# An antibody Fv against a cytochrome P460 domain protein

The most distinctive residue of this site was a lysine on a target loop, ringed in the starting design by acidic side chains from the antibody's heavy CDR-H2. The target was a cytochrome P460 domain-containing protein from Nitrospinota, possibly just one domain of it.

Target sequence: MNKINATTLALIFAFFSTFGATAFAQGPKDGELKFPANYEEFPRFLNGIQKPKHVRDLFINPTGNTGRAGKLLPDGTILVMEIYNAKLDADGNAIKRPDGKNTKDNLAKIYVMQKGKDWGKNAPAGLKTGDWIFSAFSPDGQPIKVDYSACRSCHLPLDDKDFVHRYNEFFNKRDNRN

Starting Fv: VH: DVQLQESGPSLVKPSQTLSLTCSVTGDSIGDEIWSWIRKFPGNRLEYMGYVDDEDEASYNPSLKSRISITRDTSKNQYYLDLNSVTTEDTATYYCANFMGDYWGQGTLVTVSA VL: DIVLTQSPATLSVTPGNSVSLSCRASQSVDAITHWYQQKSHESPRLLIKYASTLESGIPSRFSGSGSGTDFTLSINSVETEDFGMYFCQQIYGKYVTFGGGTKLEIK

The predicted pose of the binder on its target:
């Protein structure tokens, strides 16, 4: 459902109907992204982002990884965030590694951002973050319900960074810059 | 259980710098955007500005020449510095996250000779 | 720059009656609109987000509506704990502004 060949769909409708059909170029809405099943093979965006009781690993697909610092990421970019629970002690505090970082436990959920040409028209009013669309998944790739308006709100102030948190950190690390 | 707490002086003399600290507990400040807001006598709110997840700030244009908002993720704190204050800067100052669902208690700062 | 005009400046109401508070933007932009309550000696409290979404923990007698330049906060059957200040806020990219507020007071 996330990517539809407009030519193929137009031919299907023409075969079954006399309607003059505009190609299906609408793009997905939030929650409608296809799970990127091979995302673990993607280049890493950033690793081991620390939260009090979580660890996040971020991936960027090869298309997105062609992006240049200071520019919009290309259409077709997929960003994937794995959210791991941290191991907790009996008191509910995160168990730290010798380097002070949380120890990963189980994967809790996966968030996905993906952009395509003009997909931003599908954003809720007041919440357009360029052409990005958002979806969330369980660890086994099944869609889960989340409040996408909250997600979008946190990204809105970052228009100079193509609405991506840690945008400069990624490019600094990828390009061996400080 | 995110909590925010403002701290700093309650009295500042004209022409000095007003410096406030917001201490955050219950979550890391590192991946969220953090704001300062003030309420004047007469109940008018003014959004002062924010600092983002990479230490970049955005300021109310009326304050841009005098304001600095910074953070220290190792202390889980962020800060307001407002230079060259006048009596018109007397207000209750609040820290809050950008989404506006967590606020500090507010701290009254009086600017008086 | 967007200016948010709230009206009326003061609204006197008998508990049990319903009220509507207005917030008008000087121009229509693709912006987020929030509503806050501030009681005496308290911090602002988020009531309504995205013009019409009730914040968790806020009583259902509060509701929000509107789009473009005209936004409304409604309180059905005002209770004594509802008296205080009400502010609208708009967020447009990096820019954040508050309305001037409406004082809700006992009639």
């Amino acid at each position: 459902m996330n990517k539809i060949n407009a030519t193929t769909l137009a031919l299907i409708f023409a075969f079954f109907s006399t309607f003059g059909a505009t190609a299906f170029a609408q793009g997905p809405k939030d929650g409608e992204l296809k799970f990127p099943a091979n995302y673990e093979e993607f280049p890493r965006f950033l690793n081991g982002i620390q939260k009090p009781k979580h660890v996040r690993d971020l991936f960027i697909n090869p298309t997105g990884n062609t992006g240049r610092a200071g520019k919009l990421l290309p259409d077709g970019t997929i960003l994937v965030m794995e959210i791991y629970n941290a191991k907790l002690d009996a008191d509910g505090n995160a168990i730290k590694r010798p380097d002070g970082k949380n120890t990963k436990d189980n994967l809790a959920k996966i968030y996905v951002m993906q952009k395509g040409k003009d997909w931003g028209k599908n954003a809720p009013a007041g919440l357009k973050t360029g052409d990005w669309i958002f979806s969330a998944f369980s660890p086994d790739g099944q869609p889960i319900k989340v409040d996408y308006s909250a997600c979008r709100s946190c990204h809105l102030p970052l228009d100079d960074k193509d609405f991506v948190h840690r945008y400069n950190e990624f490019f600094n690390k990828r390009d061996n810059r400080n | 259980d995110v909590q925010l707490q403002e701290s700093g002086p309650s009295l500042v003399k004209p022409s000095q710098t007003l410096s406030l600290t917001c201490s955050v507990t219950g979550d890391s400040i590192g991946d969220e955007i953090w704001s300062w807001i003030r309420k004047f006598p007469g109940n008018r709110l003014e959004y002062m500005g924010y600092v983002d997840d990479e230490d970049e700030a955005s300021y109310n244009p009326s304050l841009k020449s005098r304001i600095s908002i910074t953070r220290d993720t190792s202390k889980n704190q962020y800060y307001l510095d407002l230079n060259s204050v006048t009596t018109e800067d007397t207000a209750t100052y609040y820290c809050a996250n950008f989404m506006g669902d967590y606020w500090g208690q507010g701290t009254l700062v009086t600017v008086s000779a | 720059d967007i200016v948010l005009t709230q009206s009326p400046a003061t609204l006197s109401v008998t508990p049990g009656n319903s009220v509507s508070l207005s917030c008008r933007a000087s121009q229509s932009v693709d912006a987020i609109t929030h509503w806050y309550q501030q009681k005496s000696h308290e911090s602002p409290r988020l009531l309504i987000k995205y013009a019409s979404t009730l914040e968790s923990g806020i009583p259902s007698r509060f509701s929000g509506s509107g789009s473009g330049t005209d936004f409304t906060l409604s309180i059905n059957s005002v209770e004594t704990e509802d008296f205080g200040m009400y502010f609208c806020q708009q967020i447009y990219g990096k820019y954040v502004t508050f309305g001037g507020g409406t004082k809700l007071e006992i009639k």

Nothing here was measured: the structures were computed, and each effect on binding was a prediction drawn from the modelled interface. Numbering runs sequentially along each chain, so that lysine is target K161. Each variant was built on the best design so far, the incumbent, and compared with it.

## CDR-H2 and the helix under CDR-L2

The first variant combined Y to N at heavy position 50 with E to D at heavy position 54, and its predicted effect was unfavorable for binding. Heavy Y50 had only grazed target P157, whereas heavy E54 had formed a salt bridge with target K161 and hydrogen bonds to N168 and the E169 backbone. The shorter aspartate may have lacked the reach, but the variant could not be placed reliably and neither mutation was isolated.

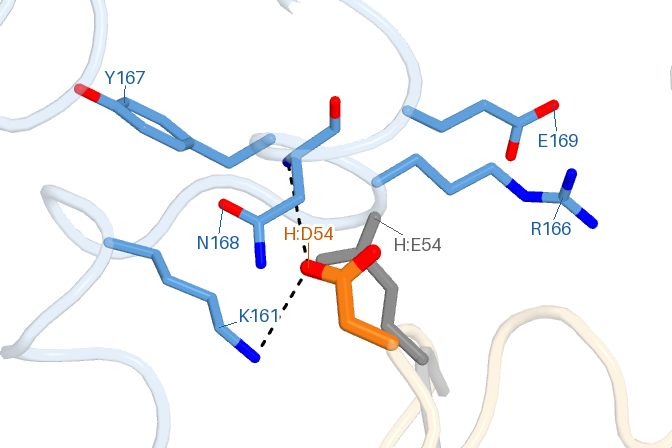
E to D at heavy 54 near target K161, N168 and E169, with the old side chain gray, the new one orange and target residues blue. The close-ups each come from a single predicted structure, whose polar contacts are dashed; the discussion ignores those that don't recur across predictions.

For D to S at heavy position 27 together with Y to R at light position 50, the computed consequence for complex formation was a loss. The serine gave up a salt bridge with target K51. Light Y50 had rested against target L127 and S149 while hydrogen bonding to S153 and the helix backbone. Arginine kept the S149 contact and paired with target D147, which apparently did not cover the combined losses.

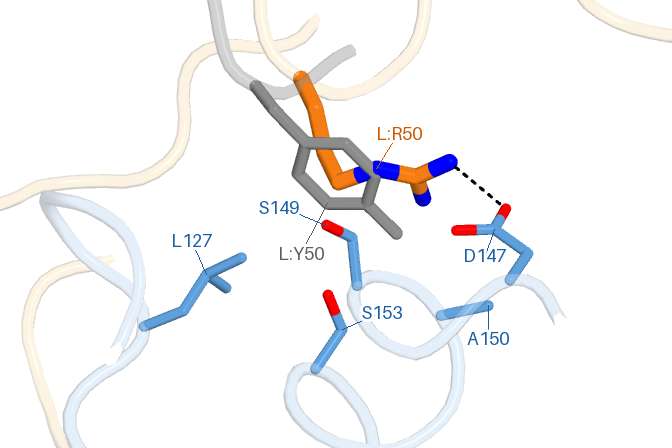
Y to R at light 50, with target L127, D147, S149, A150 and S153.

## The edges of the interface

With D to A at heavy position 31, the modelled hold on the target was about unchanged. Salt bridges to target K51 and R166 disappeared, but neighboring heavy E32 picked up K51, which may have compensated.

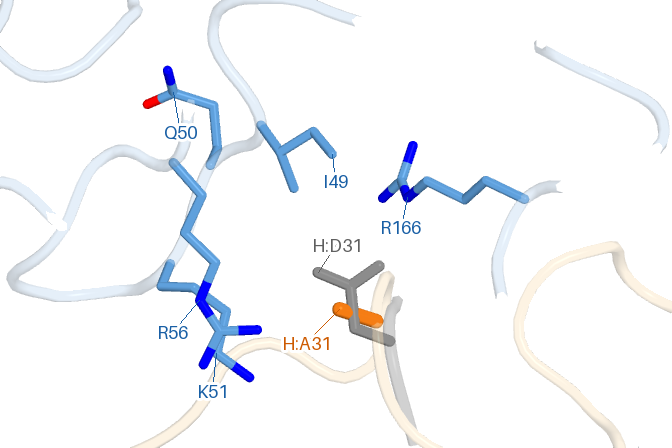
D to A at heavy 31, beside target K51 and R166.

E to L at heavy position 56 was predicted to be roughly neutral for binding. The glutamate had paired with target K161 and hydrogen bonded to N168, and leucine merely brushed both. Other CDR-H2 carboxylates probably sufficed for that lysine.

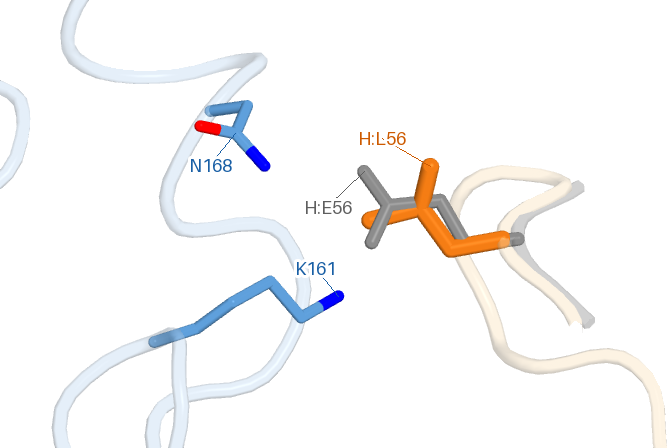
E to L at heavy 56, with target K161 and N168.

I to V at light position 32 made little difference to computed complex formation. Isoleucine had lain against target L127, S153 and L156, while the smaller valine met G126 and L127. Either branched hydrophobe seemed adequate, so the incumbent stayed.

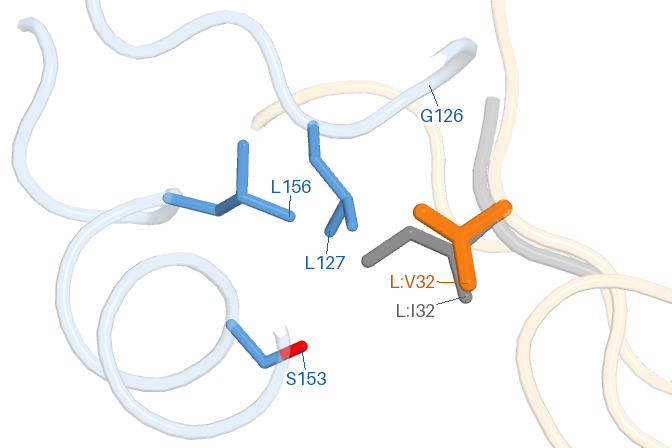
I to V at light 32, among target G126, L127, S153 and L156.

## CDR-H2 and CDR-H3

With E to W at heavy position 54 and F to I at heavy position 98, the predicted hold loosened sharply. Tryptophan could not supply the glutamate's charge pairing with target K161, and isoleucine replaced a ring that had sat against target P157. No dependable binding pose emerged, so the new contacts were unknown.

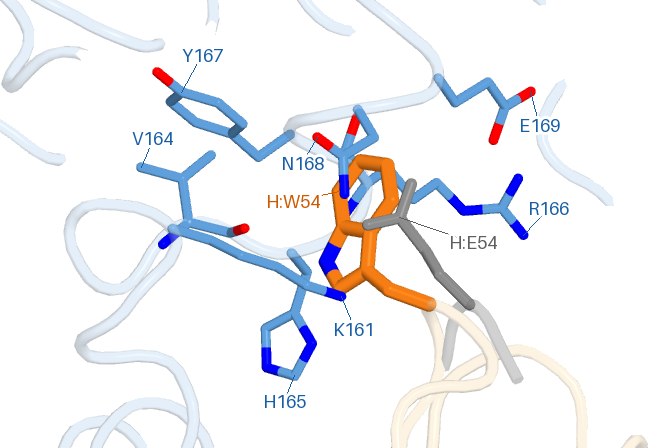
E to W at heavy 54, laid onto the earlier design's pose near target K161 and V164 to E169.

E to K at heavy position 54 with F to Y at heavy position 98 was computed to be strongly unfavorable for binding. Again the pose was uncertain. Tyrosine preserved the ring, so I suspected the charge reversal beside target K161 and R166, although the pair could not be separated.

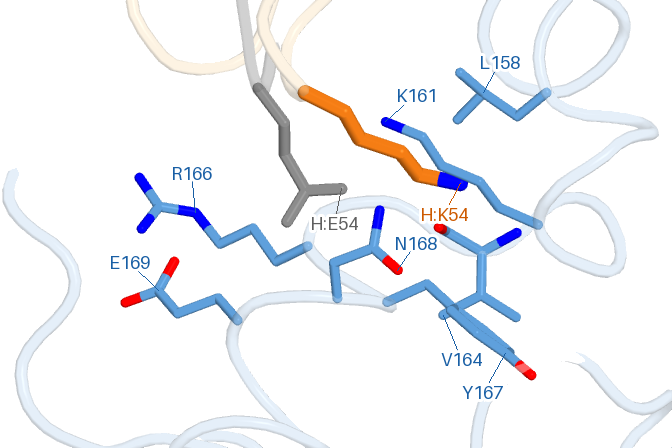
E to K at heavy 54, overlaid on the earlier design's pose with target K161, R166 and their neighbors.

## CDR-H1 and CDR-L3

For D to N at heavy position 31 plus G to L at light position 93, the predicted consequence for complex formation was a gain. The asparagine traded salt bridges for hydrogen bonds to target R166 and the Q50 backbone, and lay against K51. Light G93 had hardly reached target L156 and P157, whereas leucine settled against D159 and F163. Adding a hydrophobic side chain beside an aromatic ring plausibly helped, though neither mutation was tested alone. This pair became the incumbent.

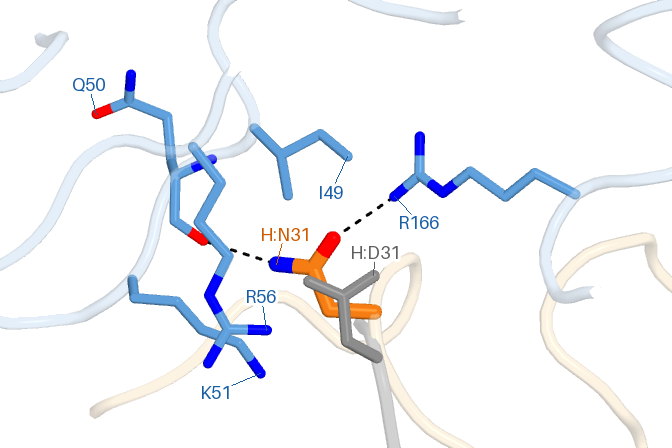
D to N at heavy 31, with target Q50, K51 and R166.

With K to R at light position 94, the modelled hold tightened. Arginine kept the lysine's salt bridges to target D159 and D160 and also lay against D160, perhaps because its broad, flat guanidinium offered more surface. Hydrogen bonds from heavy G30 and D53 to target R166 dropped out, yet the mutation was carried forward.

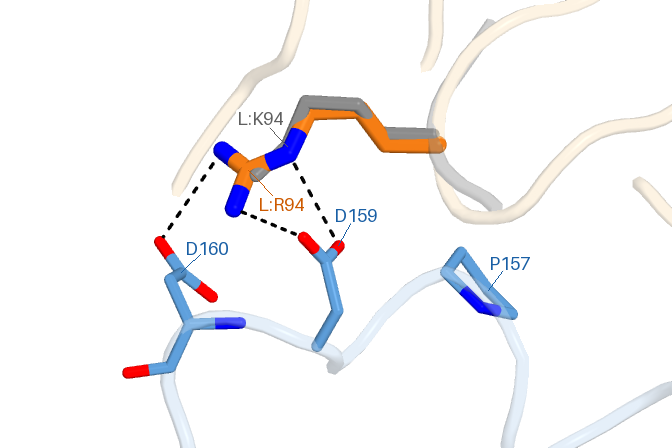
K to R at light 94, beside target P157, D159 and D160.

N to D at heavy position 31 with Y to D at heavy position 50 was about neutral for predicted binding. Heavy D31 regained salt bridges to target K51 and R166, and heavy D53 paired with K161. Meanwhile, heavy position 50 lost the packing and backbone hydrogen bond that its tyrosine had by then formed with target P157, and light R94 lost its salt bridges. These shifts may have cancelled, and the incumbent remained.

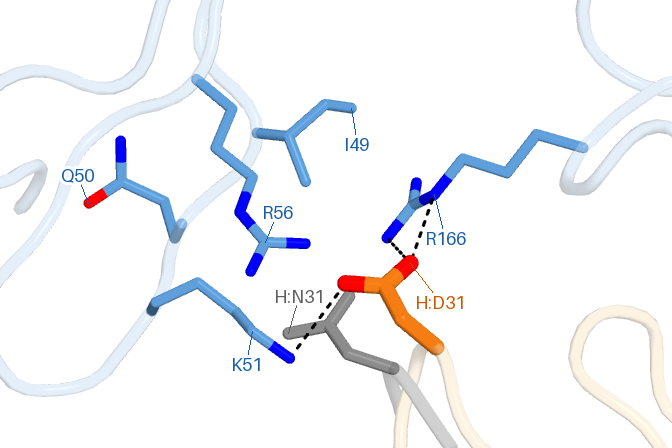
N to D at heavy 31, near target Q50, K51 and R166.

## The target's helix and the K161 loop

For Y to L at light position 50, the computed consequence for complex formation was a loss. Leucine still touched target L127 but gave up the packing on S149 and the hydrogen bonds to its backbone and to S153. This single mutation suggested that the spot needed tyrosine's ring and hydroxyl, consistent with the earlier arginine variant.

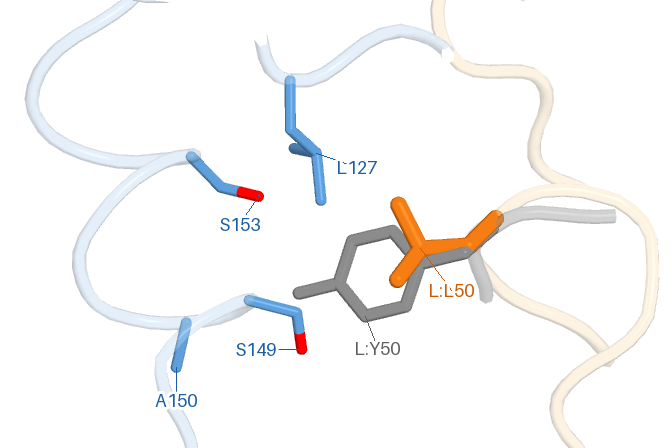
Y to L at light 50, with target L127, S149, A150 and S153.

With D to Q at heavy position 53 and E to T at heavy position 54, the predicted hold loosened greatly. Glutamine lost the aspartate's hydrogen bond to target H165. Threonine only skimmed target R166, giving up the K161 salt bridge and the backbone hydrogen bonds along Y167 to E169. Heavy D52 also let go of K161, so the acidic cluster seemed to have come apart.

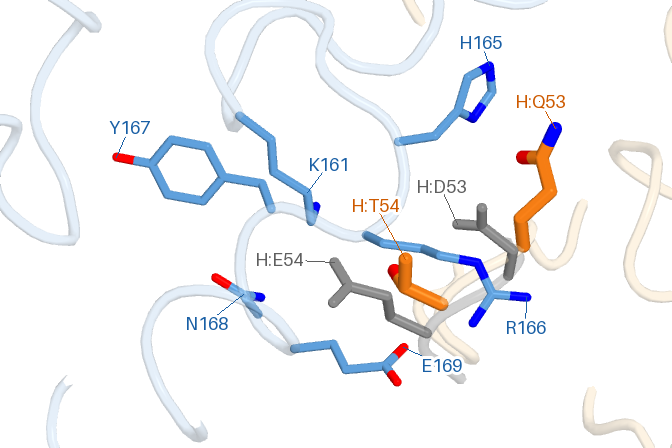
D to Q at heavy 53 and E to T at heavy 54, facing target K161 and H165 to E169.

E to H at heavy position 54 with L to M at light position 93 was strongly unfavorable for modelled binding. Methionine kept the leucine's contacts with target D159 and F163. Histidine packed widely, from target L158 to N168, and hydrogen bonded to the V164 and Y167 backbone, but heavy positions 52 and 54 both lost their salt bridges to K161. Broader contact apparently could not replace the charge pairing.

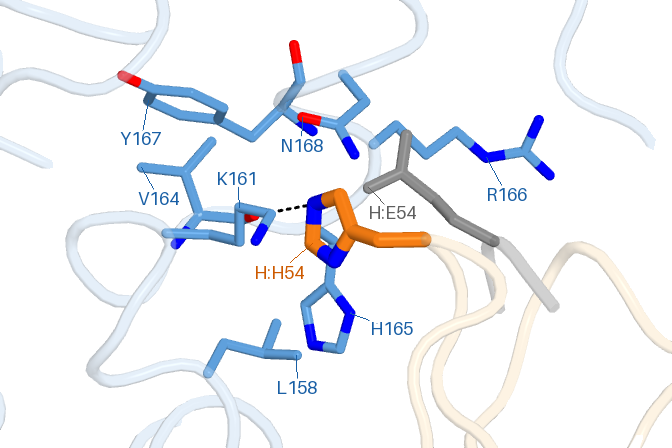
E to H at heavy 54, among target L158, K161 and V164 to N168.

## CDR-H1 and CDR-H3

For N to A at heavy position 31 with F to W at heavy position 98, the predicted consequence for complex formation was a gain. Alanine shed the hydrogen bonds to target Q50 and R166 but stayed against K51, which heavy E32 now paired with. Tryptophan kept the packing on target P157 and added a hydrogen bond to the S153 backbone, something phenylalanine's ring cannot donate. That was a plausible source of the gain, though it was not isolated. Both mutations entered the incumbent.

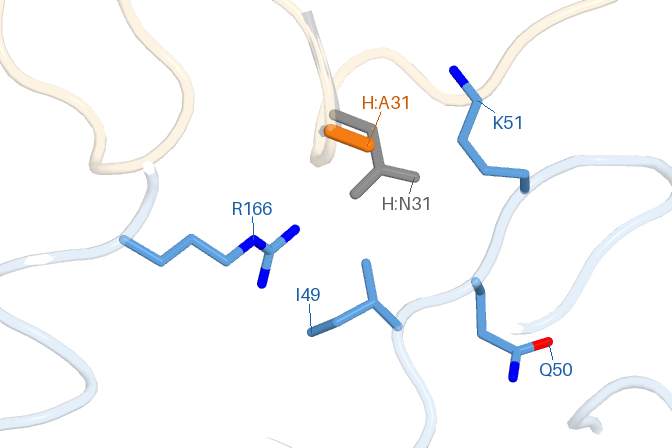
N to A at heavy 31, beside target Q50, K51 and R166.

With G to R at heavy position 26, the computed hold was essentially unchanged. Both residues only grazed target P52, so arginine seemed to have found no partner, and it was not kept.

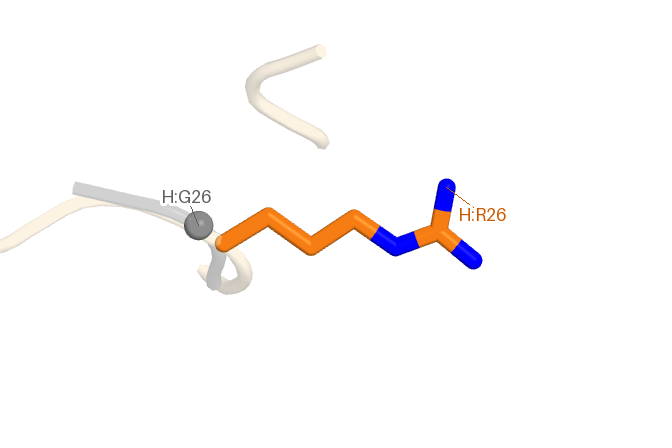
G to R at heavy 26, with no target residue close enough to be drawn.

## The interface as a whole

The best design carried D to A at heavy 31, F to W at heavy 98, G to L at light 93 and K to R at light 94. Its predicted binding was far better than the start's, with a confidently modelled interface.

Final Fv: VH: DVQLQESGPSLVKPSQTLSLTCSVTGDSIGAEIWSWIRKFPGNRLEYMGYVDDEDEASYNPSLKSRISITRDTSKNQYYLDLNSVTTEDTATYYCANWMGDYWGQGTLVTVSA VL: DIVLTQSPATLSVTPGNSVSLSCRASQSVDAITHWYQQKSHESPRLLIKYASTLESGIPSRFSGSGSGTDFTLSINSVETEDFGMYFCQQIYLRYVTFGGGTKLEIK

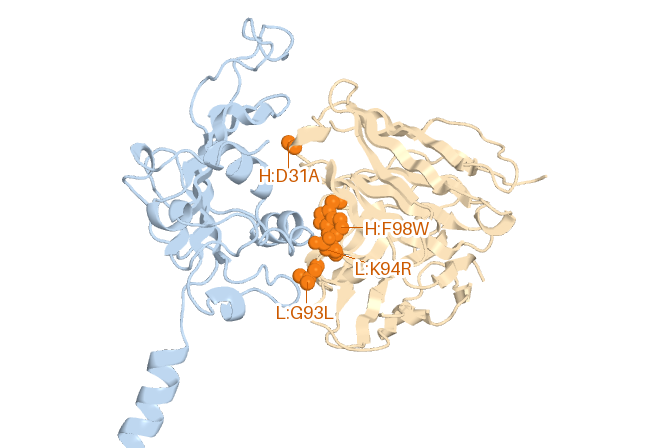
The final complex, with the target pale blue, the binder pale orange and side chains that differ from the start as orange spheres.

The predictions favored an acidic CDR-H2 around target K161, with aspartates at heavy 52 and 53 and especially glutamate at heavy 54. Every variant replacing that glutamate fared worse, although each carried a second mutation. Along the target's helix, they favored tyrosine at light 50 and tryptophan at heavy 98, rings that both packed and hydrogen bonded, while the untested heavy M99 covered target A150, S153 and C154. In CDR-L3, they favored leucine at light 93 against target F163 and arginine at light 94 against target D159 and D160.

Heavy 26, 31 and 56 and light 32 tolerated the changes tried. The moves to avoid, on these predictions, were shortening, neutralizing or reversing the charge at heavy 54, and trading light Y50 for a purely hydrophobic or basic side chain.